# Designing a minibinder against purine nucleoside phosphorylase

The binder covers a patch of loops, helices and strands on a purine nucleoside phosphorylase from Alphaproteobacteria. Acidic side chains lie on one part of this surface, and a proline-rich stretch near the N-terminus forms another. The 76-residue binder meets it mainly through its second and third helices.

Target sequence: MLLHVTPMKEPPAGYLTAKKPLPYAEHIFGTRTGTSIGAATELLGPIAHMHQVHGNRLVYAETAGQYEDCDAIFTDQPNLWLAVKTADCTPVLISSPHAVAAVHLGWRSTQSNLLQITIDTLCRDFSQQPEDLHLALGPSLSQPNFEVETKFIDYFTVPNPQRFFAQGKDDQHVQMDLKGIIRGQAIAAGMLDIHIHTLPNCTYSEKNTFHSYRRDAANSGRQLSFIKLTAA

Starting binder: MPRRYRLRLLRRNPENYRRYDRLFRALDPIARAFIEAIKELKRQGLDEDSPEYRAVVEAHWKLIYFRDALMIYYLS

Predicted starting complex, target first:
Amino acid sequence: MLLHVTPMKEPPAGYLTAKKPLPYAEHIFGTRTGTSIGAATELLGPIAHMHQVHGNRLVYAETAGQYEDCDAIFTDQPNLWLAVKTADCTPVLISSPHAVAAVHLGWRSTQSNLLQITIDTLCRDFSQQPEDLHLALGPSLSQPNFEVETKFIDYFTVPNPQRFFAQGKDDQHVQMDLKGIIRGQAIAAGMLDIHIHTLPNCTYSEKNTFHSYRRDAANSGRQLSFIKLTAA
Amino acid sequence: MPRRYRLRLLRRNPENYRRYDRLFRALDPIARAFIEAIKELKRQGLDEDSPEYRAVVEAHWKLIYFRDALMIYYLS
Repeated sequence: MLLHVTPMKEPPAGYLTAKKPLPYAEHIFGTRTGTSIGAATELLGPIAHMHQVHGNRLVYAETAGQYEDCDAIFTDQPNLWLAVKTADCTPVLISSPHAVAAVHLGWRSTQSNLLQITIDTLCRDFSQQPEDLHLALGPSLSQPNFEVETKFIDYFTVPNPQRFFAQGKDDQHVQMDLKGIIRGQAIAAGMLDIHIHTLPNCTYSEKNTFHSYRRDAANSGRQLSFIKLTAA
Repeated sequence: MPRRYRLRLLRRNPENYRRYDRLFRALDPIARAFIEAIKELKRQGLDEDSPEYRAVVEAHWKLIYFRDALMIYYLS
């Protein structure tokens, strides 16, 4: 019945997990050896996935299939996997007592507050507090490889945004810690810092393990990452 | 109670869901208390280097995983 007080699960070959399990959920983050939706369905079961557009639209999924023009998806269905695909953008997986979410966060979706929208929806629609949520940030573009223009410092709703930017090659460029910004947004929304887990992997740097659009452009594939509410 | 998600409340075994829900709610004040204690320790400047902080965080996680195990037990 009670399997483990400190659960330890080994992910399928080609996948990673956060160091602490997300409560109420199963989750895995894919690598370049991850599979298509079809192959993942064979491995995992029914999957709801998205036609991602870098926006701030969140959708509810009741059944497997492709959901159009959205960058976040959530469900309270216990045997439905949610998928998010990335190459450098941050895959964010959220668990809670009553629902799970998968969120695609590039800088545009982060700027347009998709994470706040998702947290607010999970809390409002299921009578939960932000402290009840648990969040994992998966492999993505890390600060040393994330050059942007200096104007990006003003793009994000997050406390003390300067702390997420390091000196770039000249006065017109900075190195952005988008993962840090996302974590800062979750904390500002009321999540507890011990409930937020960041995988340190940089998709650009770890070229043998991950696809990266910044590195490989048109030759890049995508990682698929997955979350499911624990089966009842 | 979210209206558009009522199907979760109509799970195959509604009695087990109600028993799970009552127990989850009964434990919620304890979960809240651990969270408030963690917040207070952080306001005092403590972190994972302090044994007081680690002890409260460990107890918090044990409660969370116990509630996760209850969900599996009642709803599987």

All structures and binding changes here are computed predictions, not measurements. Each round mutates the reference, the best design so far, and mutations carry forward only when the variant replaces it. Target residues are labelled as such, and all others belong to the binder.

## Round 1: L7V/R8L/K39E

In helix 1, L7 has no steady partner and R8 grazes target D76. In helix 2, K39 forms a salt bridge with target E131. With L7V/R8L/K39E, predicted binding comes out weaker than for the reference.

The variant cannot be placed reliably. Repulsion between E39 and target E131 is a plausible cause, though the other mutations may contribute.

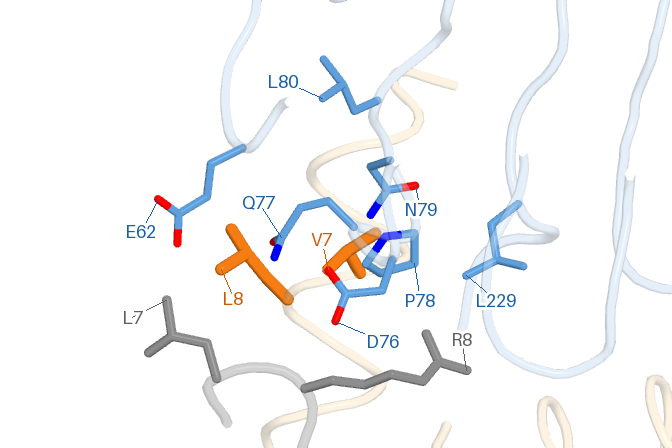
R8L and L7V laid onto the reference pose near target D76, Q77 and P78, with old side chains gray, new ones orange and target residues blue. These views use one predicted model apiece and draw its polar contacts as dashes; the description keeps to bonds found in a majority of the models.

## Round 2: K39N

Only K39, the salt-bridge partner of target E131, changes. For mutant K39N, predicted target binding is diminished.

No dependable pose emerges. Asparagine is shorter than lysine and neutral, so losing the charge pair is the likely reason.

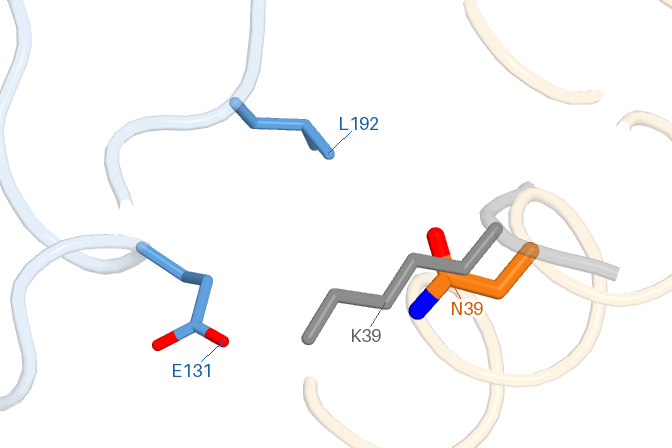
K39N laid onto the reference pose, beside target E131 and L192.

## Round 3: K39R

The same lysine facing target E131 becomes arginine. Of the two, the reference and the K39R variant, neither is predicted to be the better binder.

R39 keeps the salt bridge. Set beside the asparagine result, this suggests that either long, positive side chain serves here. The reference retains K39.

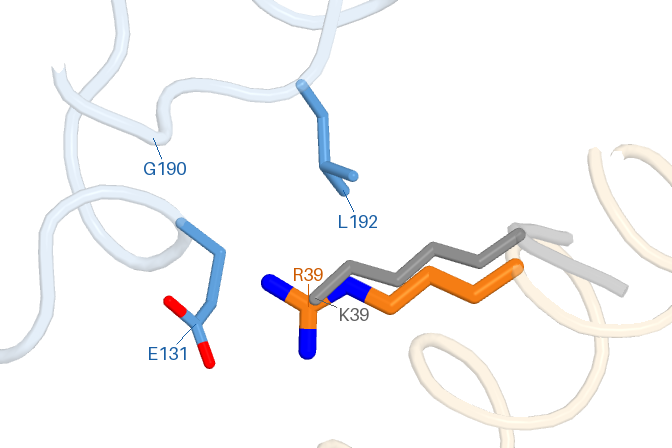
K39R with target E131, G190 and L192.

## Round 4: R8I/I38F

R8 lightly touches target D76, and I38 in helix 2 just reaches target I194. From what the model says, R8I/I38F likely diminishes binding.

The placement is too uncertain to show new contacts. Phenylalanine may crowd the interface, or isoleucine may suit the polar target loop poorly, but the effects cannot be separated.

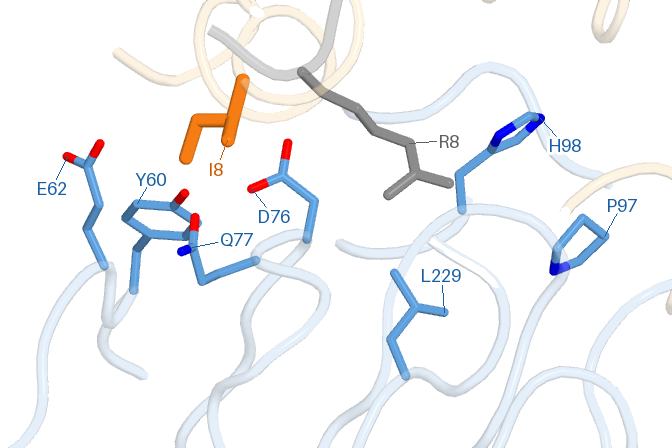
R8I with target E62, D76 and Q77.

## Round 5: R11L/H60Y

R11 in helix 1 has no lasting target contact, while H60 in helix 3 hydrogen-bonds to target H195. For R11L/H60Y, predicted binding improves relative to the reference, and both mutations carry forward.

Y60 keeps the hydrogen bond and also lies against target I194 and H195, while L11 finds no partner. Y5 and F24 lose some packing. The larger ring probably helps by adding buried surface while retaining a polar tip, although H60Y is not tested alone.

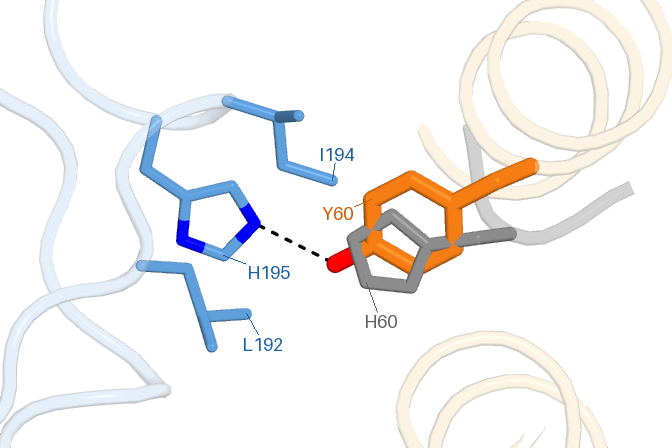
H60Y with target L192, I194 and H195.

## Round 6: I72R

I72, late in helix 3, rests on target T230. Predicted affinity after I72R is improved, and this variant becomes the reference.

R72 touches both target T6 and T230. The binder shifts, bringing Y5, R8 and F24 against target F126, Q77 and P97 respectively, while V57, R67 and L75 lose contacts. Arginine forms no salt bridge, so its reach between two polar threonines, or the new seating, may explain the gain.

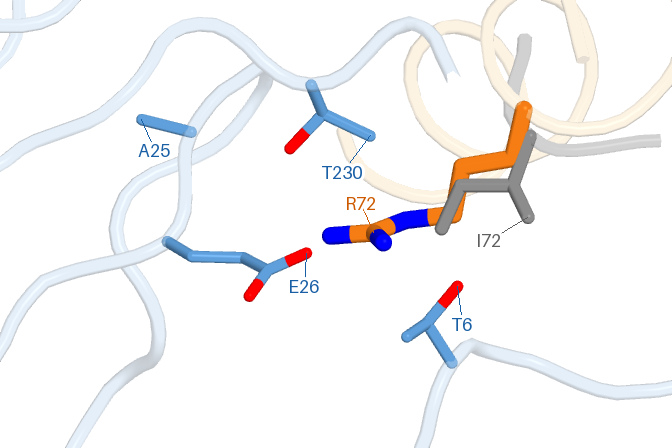
I72R with target T6, E26 and T230.

## Round 7: L9I

L9 in helix 1 leans on target P78. With L9I, predicted binding comes out about equal to the reference, which keeps its leucine.

I9 makes no steady target contact, suggesting that this small hydrophobic contact contributes little.

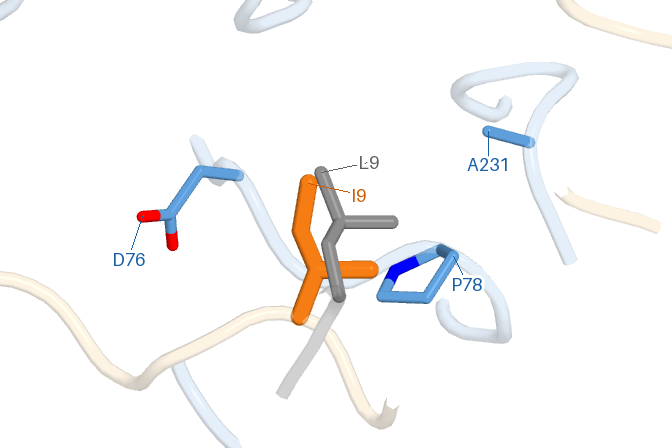
L9I with target D76, P78 and A231.

## Round 8: V57F/A69Y

Both positions lie in helix 3, where V57 brushes target I194 and A69 has no regular partner. For mutant V57F/A69Y, predicted target binding is greatly diminished.

F57 meets target K20 and I194, while Y69 stays unengaged. The pose moves, and E58 gains a salt bridge with target K20 as R32 loses one with target D132. The added bulk may push the binder out of a better arrangement, despite the new contacts.

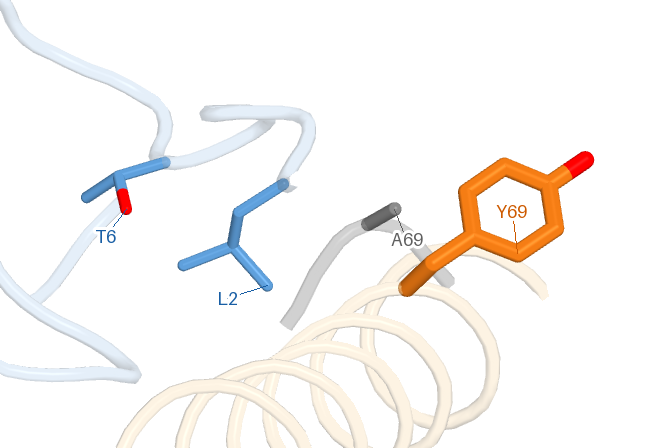
A69Y with target L2 and T6.

## Round 9: Y5I/R32H/R72H

Y5, in the opening loop, nestles among target Y60, F74, D76, D125 and F126, hydrogen-bonding to target D125. R32 in helix 2 forms salt bridges with target E131 and D132, and R72 touches target T6 and T230. Of the reference and this variant, the better predicted binder is the reference, by far.

I5 retains only target D76, H32 only a hydrogen bond to target D132, and H72 only target T230. All three side chains are shorter, and histidine is mostly neutral, so lost reach and charge could both matter.

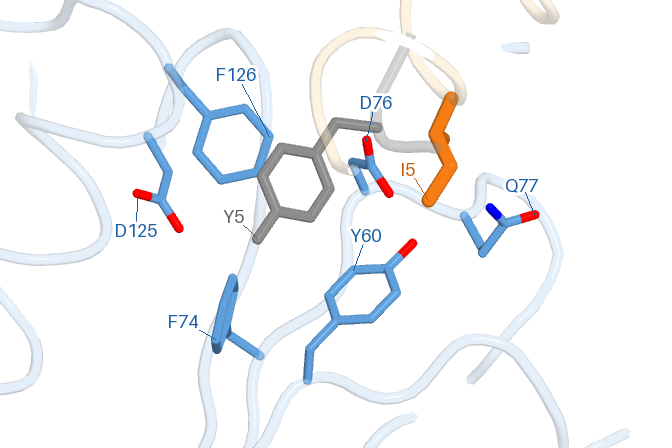
Y5I with target Y60, F74, D76, D125 and F126.

## Round 10: W61V/R72Q

W61 in helix 3 sits among target K20, P23, H134, H195 and H197, while R72 spans target T6 and T230. According to the model, W61V/R72Q likely diminishes binding severely.

V61 holds none of the tryptophan's contacts, and Q72 keeps only target T230. Valine is probably too small to fill the space left by the broad indole ring, though the glutamine may share the blame.

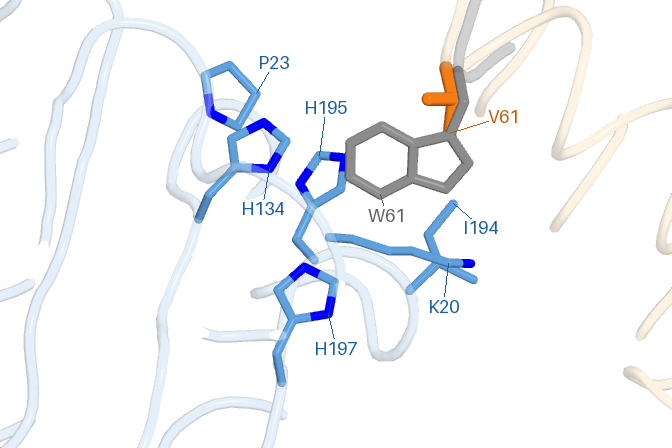
W61V with target K20, P23, H134, H195 and H197.

## Round 11: R6N/D21V/R67M

R6 in the opening loop makes a backbone hydrogen bond with target D76. D21 in helix 2 has no steady partner, and R67 in helix 3 skims target Y24. For R6N/D21V/R67M, computed binding improves on the reference, and all three mutations are kept.

N6 hydrogen-bonds to the backbone of target D76, V21 remains unengaged, and M67 still only skims target Y24. R8 gains contact with target P78 as Y5 leaves target F126. These modest changes do not clearly explain the gain or single out a mutation.

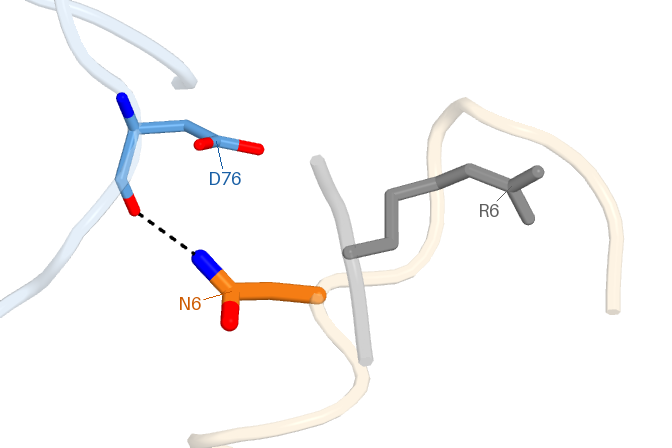
R6N with target D76.

## Round 12: R8E

R8 now forms a salt bridge with target E62, hydrogen-bonds to target Q77 and lies against target P78. Predicted affinity after R8E is essentially unchanged, so R8 stays.

E8 retains only the contact with target P78. The polar links appear dispensable, perhaps because water competes well for them here.

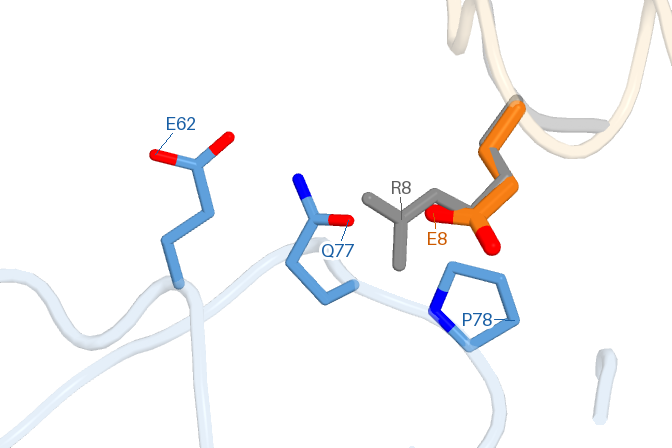
R8E with target E62, Q77 and P78.

## Round 13: R32L/K39H

R32 and K39 form salt bridges with target D132 and E131 respectively. With R32L/K39H, modelled binding comes out far weaker than for the reference.

The variant has no trustworthy pose. Removing both positive charges probably leaves these target acids uncompensated near the binder's own D28 and E36. This agrees with the earlier results at position 39, but does not isolate R32.

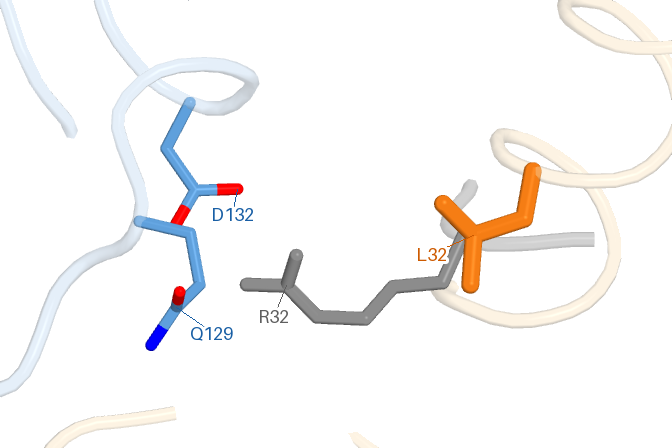
R32L with target Q129 and D132.

## Round 14: N6R/W61E

N6 bonds to the backbone of target D76, and W61 contacts target K20, P23, H134 and H195. For mutant N6R/W61E, predicted target binding is sharply diminished.

R6 hydrogen-bonds to target H98, and R8 and L9 leave target P78. E61 touches only target K20, forming a salt bridge. As with valine, the loss of broad aromatic packing is a likely cost, apparently not repaid by the charge pair, although N6R may also contribute.

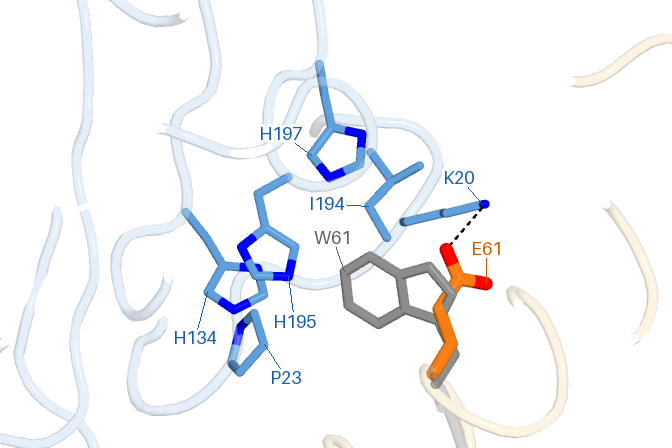
W61E with target K20, P23, H134 and H195.

## Round 15: R32N/Y65T/S76G

R32 pairs with target D132. Y65 in helix 3 covers target K20 and P21 and hydrogen-bonds to that proline's backbone, while the terminal S76 grazes target A231. Between the reference and this variant, the reference is predicted to bind much better.

N32 has no steady partner, T65 touches target V5 instead, and G76 grazes target A232. The binder shifts, and N6 and R8 lose their polar links. The missing salt bridge and tyrosine ring are both plausible causes.

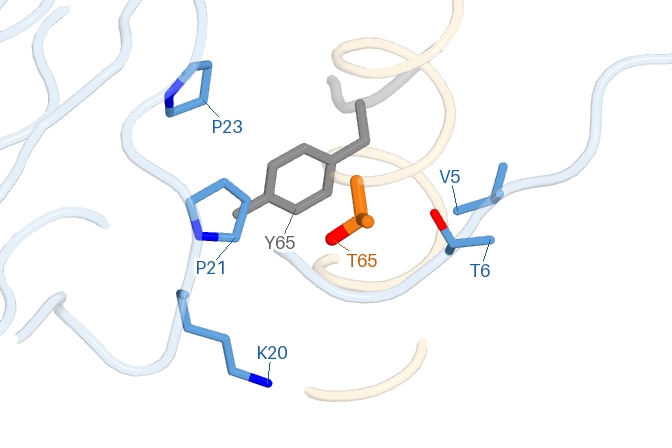
Y65T with target V5, K20 and P21.

## Round 16: R4L/I35K/R72L

R4 in the opening loop has no stable contact, I35 in helix 2 fits against target E131 and L192, and R72 rests on target T230. The model indicates that R4L/I35K/R72L likely diminishes binding a great deal.

No reliable pose is available. Lysine may be costly to bury beside target L192, and leucine returns position 72 to a hydrophobic side chain like the less favored isoleucine.

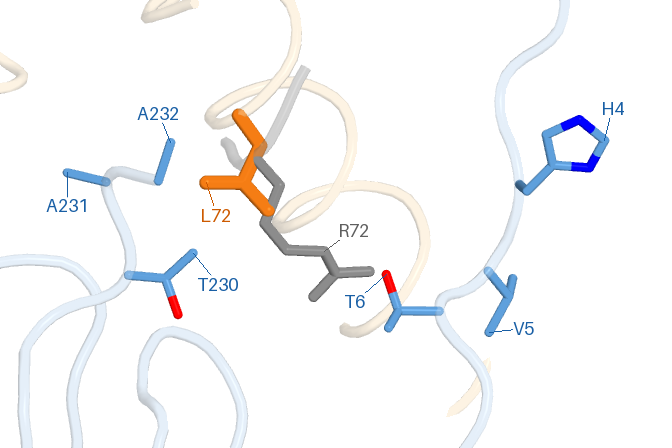
R72L laid onto the reference pose, near target T6, T230 and A231.

## Round 17: K42E

K42 in helix 2 forms a salt bridge with target D193. For K42E, predicted binding deteriorates relative to the reference.

E42 makes no lasting contact. The reversal presumably turns attraction into repulsion, and charge seems to matter more here than at position 8.

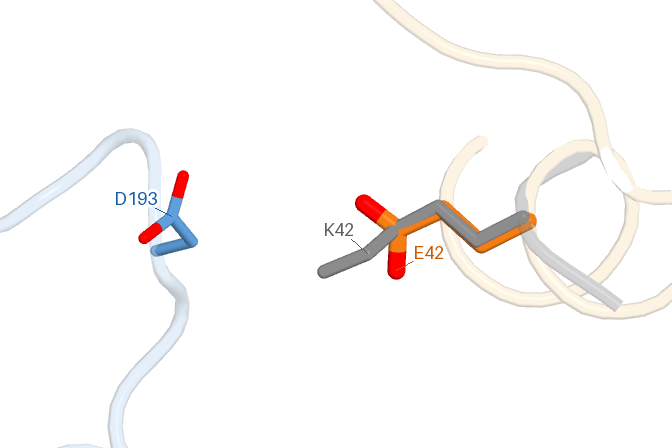
K42E with target D193.

## Round 18: P14I/S50H/R72I

Neither P14 in helix 2 nor S50 in a loop steadily touches the target, while R72 contacts target T230. Predicted affinity after P14I/S50H/R72I is greatly reduced.

I14 and H50 find no partners, and I72 scarcely reaches target T230. The pose shifts, breaking the polar links of N6 and R8. Undoing I72R probably contributes, as round 6 suggests, but the other mutations could also alter the binder's shape.

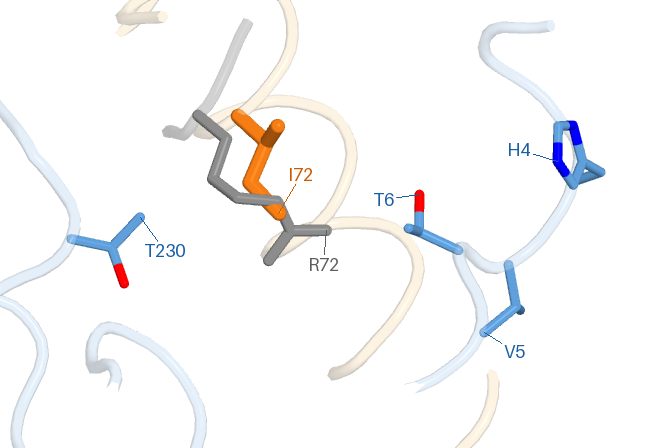
R72I with target H4, V5, T6 and T230.

## The resulting design

The best design is the round 11 variant, carrying R6N/R11L/D21V/H60Y/R67M/I72R. It is predicted to bind far better than the start, and its interface is modelled with confidence.

Final binder: MPRRYNLRLLLRNPENYRRYVRLFRALDPIARAFIEAIKELKRQGLDEDSPEYRAVVEAYWKLIYFMDALMRYYLS

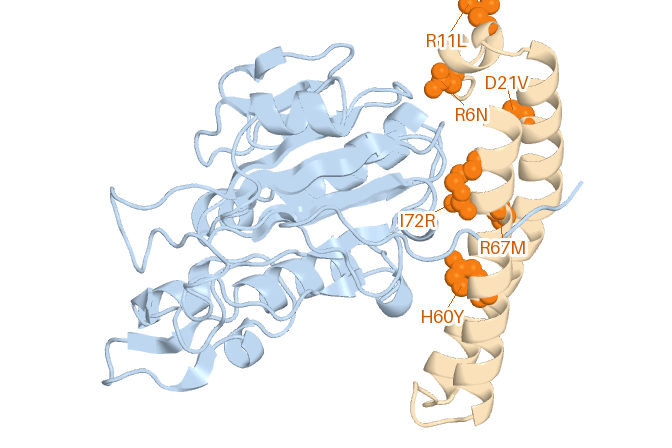
The final complex, with the target pale blue, the binder pale orange and side chains that differ from the start as orange spheres.

## What this target wants from a binder

Along helix 2, the predictions favor long, positive side chains facing the target's acids: lysine or arginine at 39 for target E131, lysine at 42 for target D193 and, judging from combined mutations, arginine at 32 for target D132. Among them, I35 supplies hydrophobic contact with target L192.

Along helix 3, they favor large aromatics: Y60 against target I194 and H195, W61 between target K20, P23 and the nearby histidines, and Y65 over target P21. This evidence also comes from combined mutations. Arginine at 72, beside target T230, is favored over isoleucine in a direct comparison.

Positions 8 and 9 can shed contacts at little predicted cost. The changes to avoid are neutralizing or reversing the positive charges at 32, 39 and 42, shrinking the helix 3 aromatics and, more tentatively, placing a charge at 35 or adding bulk at 38, 57 or 69.